The starting design was a 71-residue minibinder, two short helices following a three-stranded sheet, modelled against a glutathione-dependent peroxiredoxin from Gammaproteobacteria. Every structure and every binding effect described here was computed; nothing was measured at the bench.

Target sequence: MLFAVPGAFTPTCSAKHLPGYVEHFEQFRKRGIEVLCTAVNDPFVMQAWGRSQLIPDGLHLLPDGNAELARALGLEIDASGSGMGLRSRRYALYADDAVVKALFVEEPGEFKVSAADYVLQHLPD

Starting design: QNFFIFINERKGQVLVIVEDEFGTLFLNLNASELIRRLRERRGLSEEDRREARREIRREARRRAREILRRQ

Structure prediction before any mutation:
């Protein structure tokens, strides 16, 4: 499971999105699902954010500071209006044995379908 | 060094995420020929499909290491 946030330290990301995956981490681990978190932030920001969160061992924080992953998925957004520059949309991507099986993409300003509890209830076969 | 590999059959792409002591690298491999091998095995046993996925992962890692060597 790879989930993406628009930015480290942003309110929803720090208060809800990442904490939800931390809370449900054992459910993912028991099912053999690795948990990866990505954001369009540099490695130093991501490391500081990880230290500010209680990240379990095995939950990976992956800095996409040049938006290479966001662009490869076609999920980049222009957040210049908020002073954030190029960022990613909020999403969750599920793969089984490396094969992408589902992509849960939030509508702008929403937080529902990419949440840990939601994706756990909606995993495809 | 960790490799996280995502096979996106719909887009014909293989995404490779390399995590090591120096940072994180994201690679988008154009891999339509590798994806075709996986698709050709959809009607076969689960064991044959697993082997096809292992072959794709090995090739994706090999290509990722070659790219990293040139940087």
């Amino acid at each position: 499971m790879l989930f993406a946030v628009p930015g480290a330290f942003t309110p929803t990301c720090s208060a809800k999105h990442l904490p939800g995956y931390v809370e449900h981490f054992e459910q993912f681990r028991k099912r053999g699902i690795e948990v990866l978190c990505t954001a369009v932030n540099d490695p130093f920001v991501m490391q500081a954010w990880g230290r500010s969160q209680l990240i379990p061992d095995g939950l990976h924080l992956l800095p996409d500071g040049n938006a290479e992953l966001a662009r490869a998925l076609g999920l980049e957004i222009d957040a210049s209006g908020s002073g954030m520059g190029l960022r990613s949309r909020r999403y969750a991507l599920y793969a089984d044995d490396a094969v992408v099986k589902a992509l849960f993409v939030e509508e702008p300003g929403e937080f529902k379908v990419s949440a840990a509890d939601y994706v756990l209830q909606h995993l495809p076969d | 060094q960790n490799f996280f590999i995502f096979i996106n059959e719909r887009k014909g792409q293989v995404l490779v995420i390399v995590e090591d002591e120096f940072g994180t690298l994201f690679l988008n491999l154009n891999a339509s020929e590798l994806i075709r091998r996986l698709r050709e095995r959809r009607g076969l046993s689960e064991e044959d499909r697993r082997e096809a996925r292992r072959e794709i992962r090995r090739e994706a890692r090999r290509r990722a290491r070659e790219i990293l060597r040139r940087q």

In the model, the binder laid its sheet across a largely apolar face of the target. On strand 1, F4 packed on the target's L36 and H60, while F6 sat among L2, L36, L93, A95 and V100. I7 paired backbone to backbone with A98 and V100. On strand 2, L15 met L73, I17 met L62, and E19 packed on L62 and hydrogen-bonded to H60. The side chains of K11 and Q13 reached the backbone of L73 and A72. On strand 3, T24 touched L62, F26 covered L62, P63, D64 and L69, and N28 rested on A72. From helix 2, R53 and R57 both formed salt bridges with D97. This was the first template.

## Round 1: Q13M, F26Q, R57K

Binding affinity following Q13M, F26Q and R57K was predicted to be lower, so the template stood. On strand 2, Q13 had hydrogen-bonded to the backbone of A72; M13 only grazed that residue. On strand 3, F26 had covered L62, P63, D64 and L69, whereas Q26 kept L69 and bonded to the backbone of P63. K57 preserved the salt bridge to D97. Losing aromatic surface at 26 may have hurt, but the three mutations were not separated.

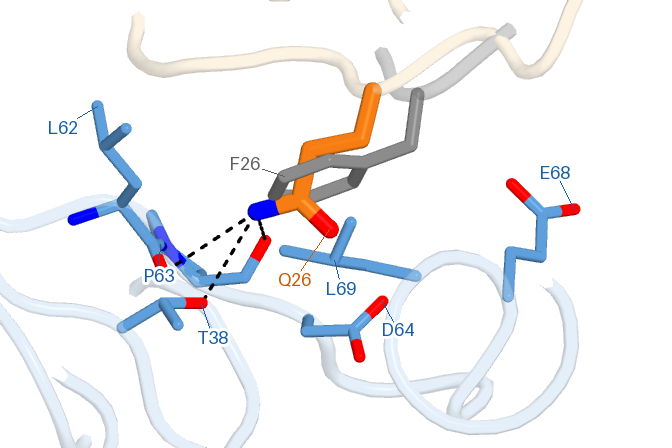
Close-up of F26Q, old side chain gray and new one orange, with target residues T38, L62, P63, D64, E68 and L69 in blue. Each close-up shows one of several predicted models, with close polar atoms joined by dashes; the text goes by what most predictions agree on, which may be fewer bonds.

## Round 2: E9V

For binding to the target, E9V was predicted to be strongly detrimental, and it was dropped. E9 sits in the loop after strand 1, where it had only brushed V99. With valine there, the model could no longer place the complex with confidence. So light a contact does not explain so large a loss; the missing negative charge may matter, though no partner for it was seen.

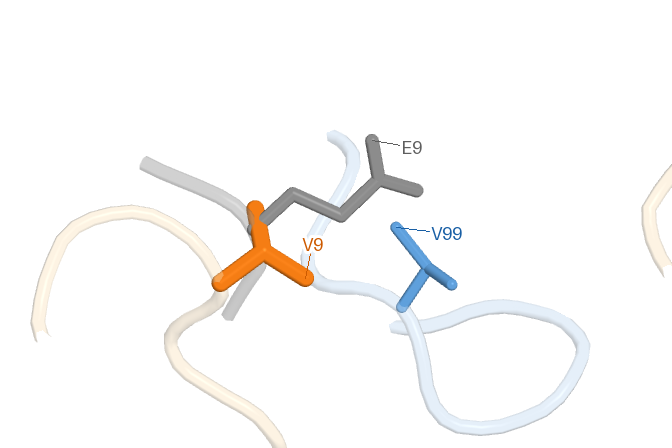
Close-up of E9V beside the target's V99.

## Round 3: N28V

With the template as the baseline, N28V was predicted to raise affinity for the target, and it was carried forward. On strand 3, N28 had packed on A72, while V28 touched it more lightly. Nearby, Q13 lost its bond to the backbone of A72, L15 moved from L73 to L69, and E9 settled on V99. The contacts shifted rather than multiplied, and they do not clearly account for the gain.

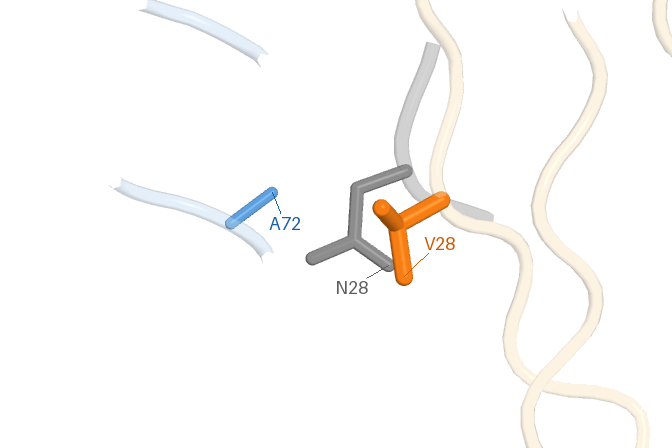
Close-up of N28V with the target's A72.

## Round 4: R36E

Binding affinity following R36E was predicted to be essentially unchanged, and the template was kept. Residue 36 lies on helix 1 and touched nothing on the target consistently, either as arginine or as glutamate. Reversing its charge therefore had little to act on directly. The one change nearby was that E19 also packed on H60.

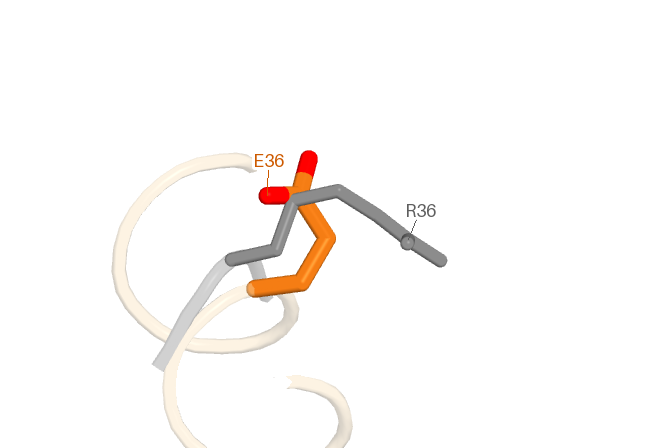
Close-up of R36E, where no target residue is near enough to be drawn.

## Round 5: F22N, L29F

For binding to the target, F22N with L29F was predicted to be beneficial, and both mutations joined the template. F22 was in the loop between strands 2 and 3, and L29 was on strand 3. Neither position had a lasting target contact before or after. Elsewhere, E19 came to pack on H60 and V28 sat more firmly on A72. Those firmer contacts may be part of the gain, but the pair was never split.

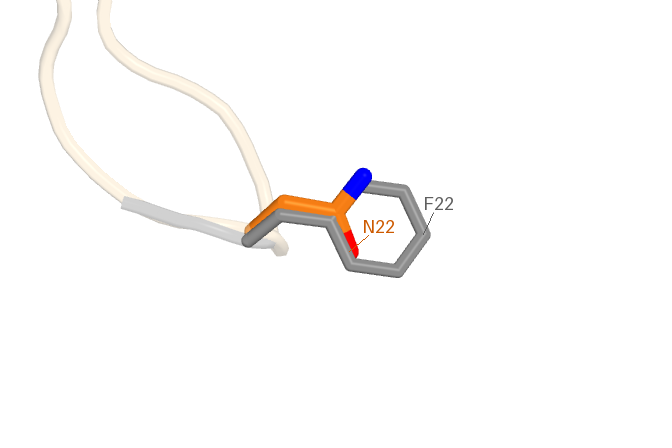
Close-up of F22N, where no target residue is near enough to be drawn.

## Round 6: F6W, L15E, E19N

With the template as the baseline, F6W, L15E and E19N together were predicted to lower affinity for the target greatly, and all three were dropped. F6 had packed on L2, L93, A95 and V100, L15 on L69, and E19 on H60 and L62 with a hydrogen bond to H60. After the change, no reliable placement remained. A charge at 15, facing apolar L69, is a plausible contributor, though the blame cannot be divided.

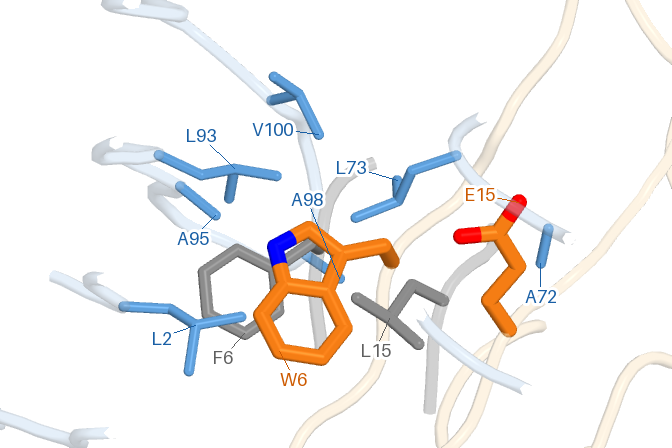
Close-up of F6W and L15E with target residues L2, A72, L73, L93, A95, A98 and V100.

## Round 7: D20L, V28N, E40R

Binding affinity following D20L, V28N and E40R was predicted to be about the same, so the template stayed put. Positions 20 and 40 had no lasting target contact in either version. N28, a return to the starting residue, touched A72 more lightly than V28 had. I17, T24 and F26 all came off L62, but I17 gained L69, F6 gained L36, and T24 bonded to the backbone of P63. These losses and gains may have offset one another.

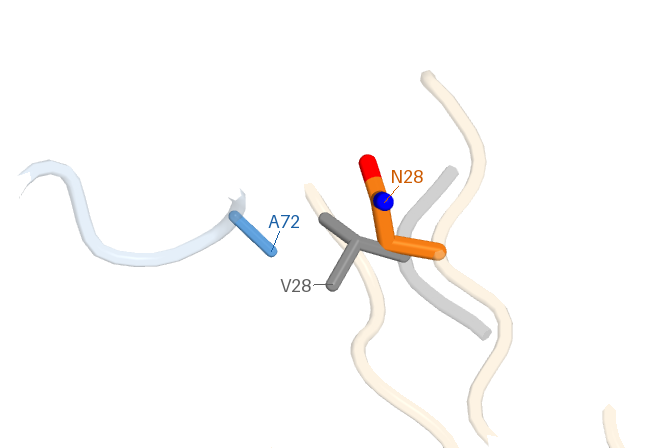
Close-up of V28N with the target's A72.

## Round 8: N2S, F6W

For binding to the target, N2S with F6W was predicted to be strongly detrimental, and neither was kept. N2, at the start of strand 1, had only grazed H60. F6 was well buried against L2, L93, A95 and V100. Once again the model lost a dependable pose. Tryptophan is bulkier than phenylalanine and may not fit this pocket, though F6W was not tested alone.

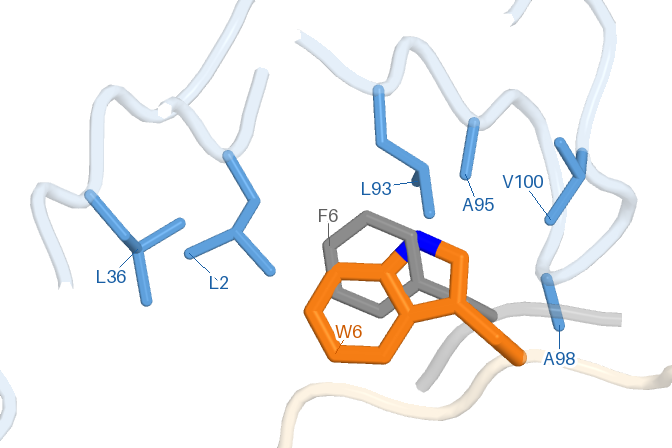
Close-up of F6W with target residues L2, L36, L93, A95, A98 and V100.

## Round 9: L44G

With the template as the baseline, L44G was predicted to raise affinity for the target, and it was carried forward. L44 sat in the loop between the helices, away from the target, and G44 made no lasting contact either. The only new contact was F6 reaching L36. The benefit came from this single mutation, but the interface offers no direct reason for it.

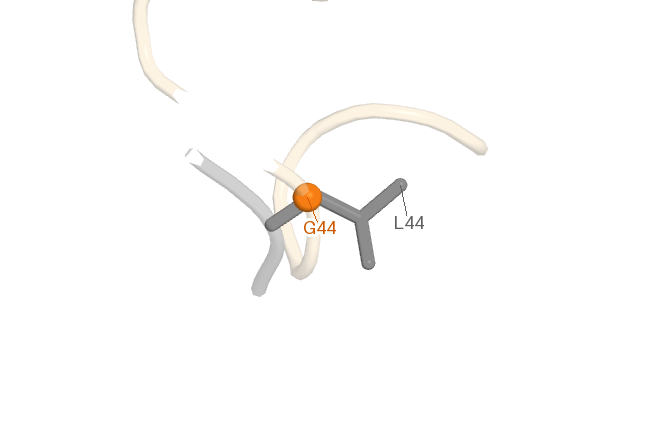
Close-up of L44G, where no target residue is near enough to be drawn.

## Round 10: R10E, G12N, D20K

Binding affinity following R10E, G12N and D20K was predicted to be higher, and all three entered the template. Residue 10 is in the loop after strand 1, and 12 and 20 are on strand 2. None held a target contact before or after. I5 loosened from A98 and F26 from L62, so the contacts do not explain the improvement, nor can it be assigned to one of the three.

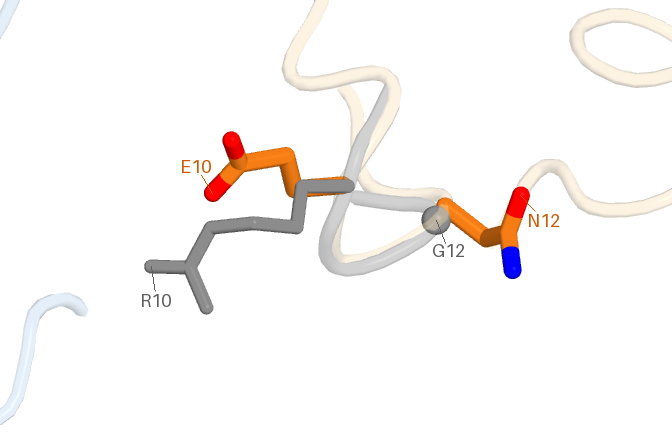
Close-up of R10E and G12N, where no target residue is near enough to be drawn.

## Round 11: I5A, I7M, N8H

For binding to the target, I5A, I7M and N8H together were predicted to be strongly detrimental, and the template was left alone. All three lie on strand 1. I5 and N8 had only skimmed A98 and V100, while I7 packed on A98 and V99 and paired through its backbone with A98 and V100. The model then lost its confident placement. I7M is the natural suspect, since I7 had the most contact to lose, but this is not proven.

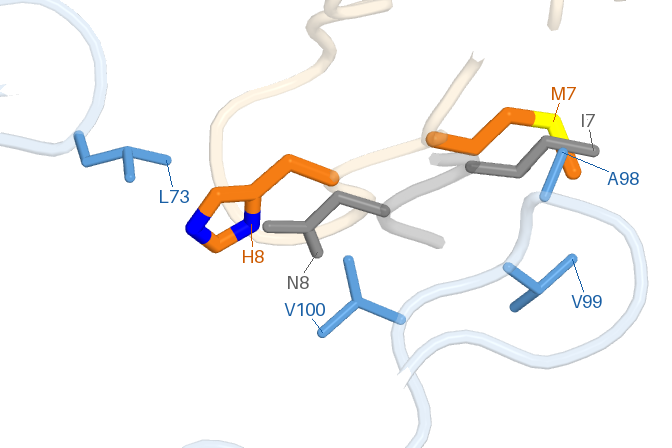
Close-up of I7M and N8H with target residues L73, A98, V99 and V100.

## Round 12: E19A, R53Y

With the template as the baseline, E19A and R53Y were predicted to lower affinity for the target, and both were dropped. E19 had hydrogen-bonded to H60 and packed on H60 and L62; A19 merely skimmed L62. On helix 2, R53 had paired with D97 and packed on V99, but Y53 kept only V99. Two polar partners were abandoned at once, which probably explains the loss, though not each mutation's share.

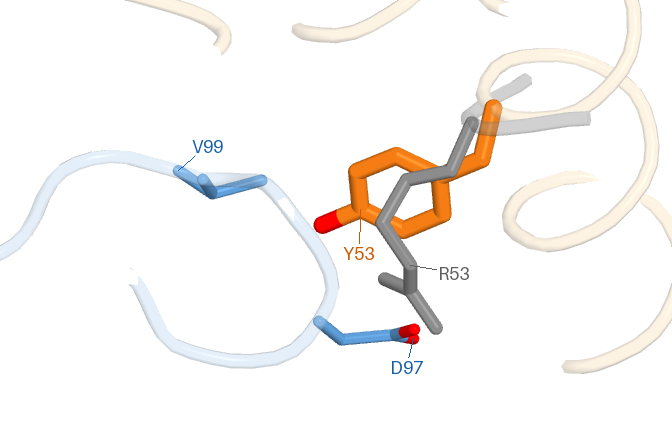
Close-up of R53Y with target residues D97 and V99.

## Round 13: E9R, I17Q, F26Y

Binding affinity following E9R, I17Q and F26Y was predicted to be far lower, and none was retained. E9 had packed on V99, I17 on L62, and F26 on P63, D64 and L69. With all three changed, no trustworthy pose was left. Q17 would set a polar side chain against apolar L62, a likely handicap, but the trio was not disentangled.

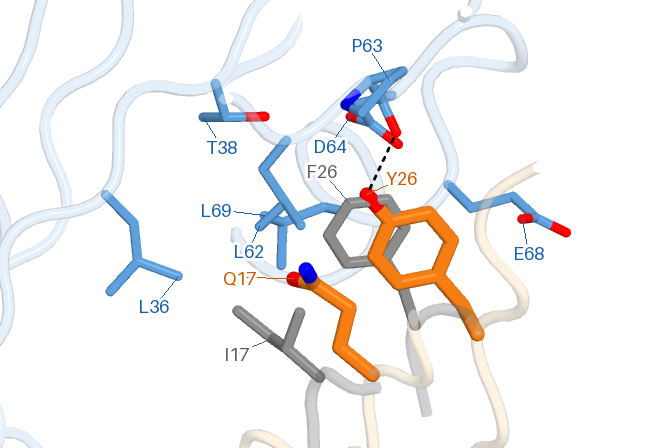
Close-up of F26Y and I17Q with target residues L36, T38, L62, P63, D64, E68 and L69.

## Round 14: L15A

For binding to the target, L15A was predicted to be detrimental, so L15 remained. On strand 2, L15 had packed on L69; the shorter A15 reached nothing steadily. F4 also let go of E34, and T24 of L62. Because this mutation stood alone, the loss is its own, and the missing apolar bulk is the likely reason.

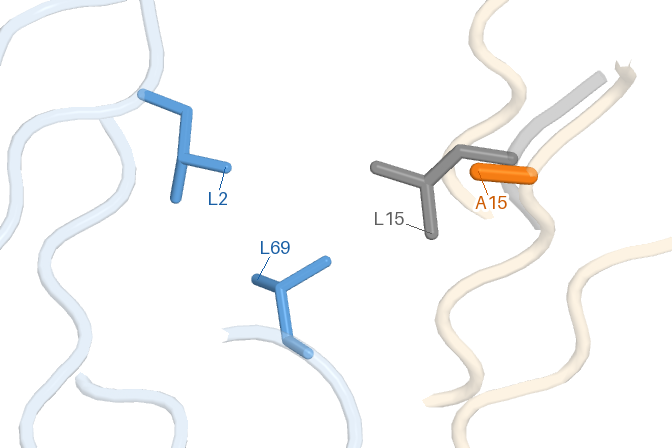
Close-up of L15A with target residues L2 and L69.

## Round 15: F4M, E19D, R53S

With the template as the baseline, F4M, E19D and R53S were predicted to lower affinity for the target greatly, and all were dropped. F4 had packed on E34, L36 and H60; M4 held L36 and L62. D19 lost the bond to H60 and only brushed L62. S53 bonded to the backbone of D97 but, being uncharged, gave up the salt bridge. New contacts from K11 to L73 and L38 to V99 did not compensate, and the binder's R42 came close to the like-charged K101.

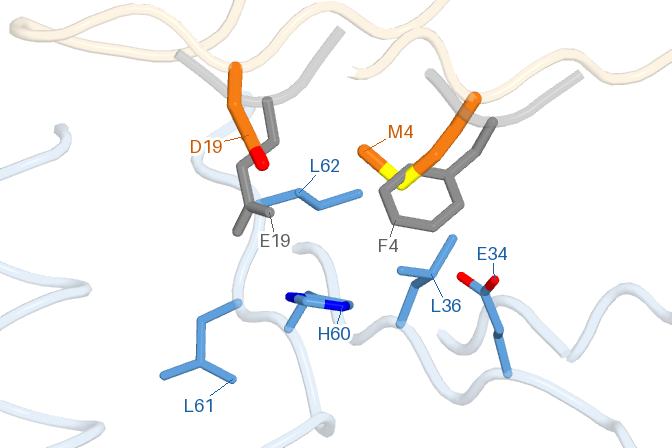
Close-up of F4M and E19D with target residues E34, L36, H60, L61 and L62.

## Round 16: I7L, N8T, R53W

Binding affinity following I7L, N8T and R53W was predicted to be far lower, and the template held. L7 kept I7's backbone pairing and its packing on A98 and V99, and T8 grazed V100 as N8 had. W53 packed on A98 but lost V99 and the salt bridge to D97. T24 also left L62, and V28 left A72. The lost charge pairing is the clearest candidate, though R53W did not act alone.

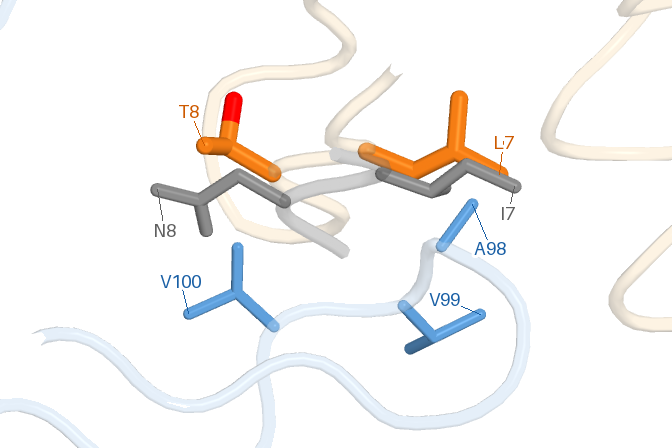
Close-up of I7L and N8T with target residues A98, V99 and V100.

## Round 17: F26L, L38Y

For binding to the target, F26L with L38Y was predicted to be detrimental, and neither was kept. F26 had covered P63, D64 and L69; L26 held L69 and E68 instead. On helix 1, residue 38 skimmed V99 in both forms. E9 came away from V99 and T24 from L62. The smaller, non-aromatic side chain at 26 may have covered this patch less well.

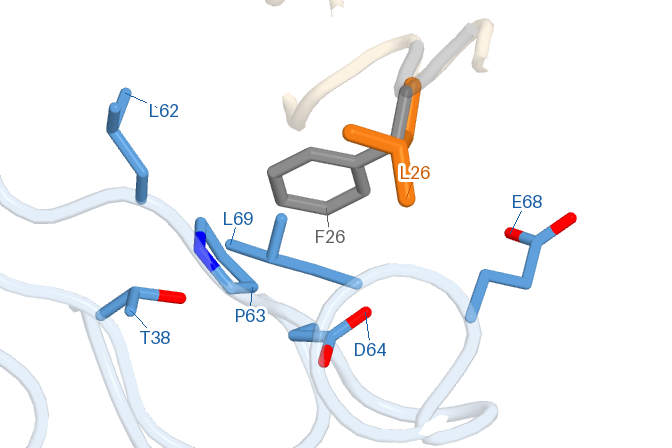
Close-up of F26L with target residues T38, L62, P63, D64, E68 and L69.

## The final design

The best design was the template set in round 10, carrying N28V, F22N, L29F, L44G, R10E, G12N and D20K. Its predicted affinity was far higher than the starting design's, and its modelled interface was confident.

Final design: QNFFIFINEEKNQVLVIVEKENGTLFLVFNASELIRRLRERRGGSEEDRREARREIRREARRRAREILRRQ

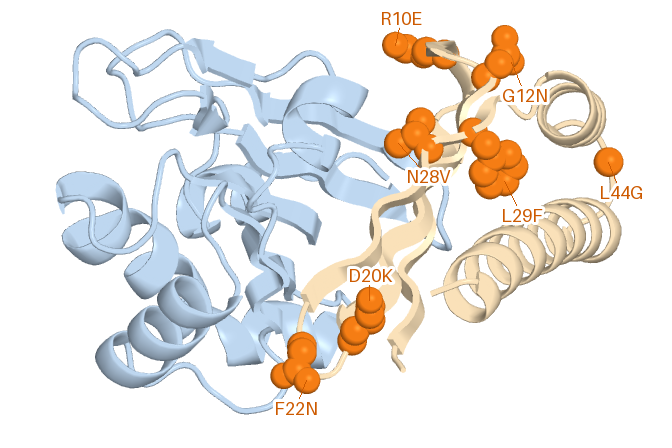
The whole final complex, target pale blue and binder pale orange, with side chains that differ from the start as orange spheres.

## What this target wants from a binder

The predictions favor an apolar sheet with a few well-placed charges. F4 and F6 cover the patch around L36, H60, L93, A95 and V100, and their aromatic rings are worth keeping: F4M and both trials of F6W fell in losing sets. I7 pairs with the strand at A98 and V100. Leucine preserved those contacts, but no substitute there has been shown to be safe.

At 15, a full-sized apolar side chain is the best-supported choice, since alanine alone was predicted to weaken binding. I17 belongs against L62, and F26 against P63, D64 and L69. Glutamine, tyrosine and leucine at 26 all came in losing sets. Valine at 28 helped on its own, yet a set restoring asparagine cost nothing overall, so that preference is mild.

Charge matters at the edges. E19 suits H60, and asparagine, alanine and aspartate there all accompanied losses. R53 and R57 face D97. Replacing R53 with an uncharged residue always accompanied a loss, whereas lysine at 57 kept the salt bridge. E9 should stay: valine alone was predicted to be severely harmful, for reasons the contacts do not show.

Away from the interface there is more freedom. L44G helped alone, and the sets at 22 and 29 and at 10, 12 and 20 helped as groups. What to avoid is polar or undersized side chains on the apolar patch, extra bulk at F6, and loss of the charges facing H60 and D97.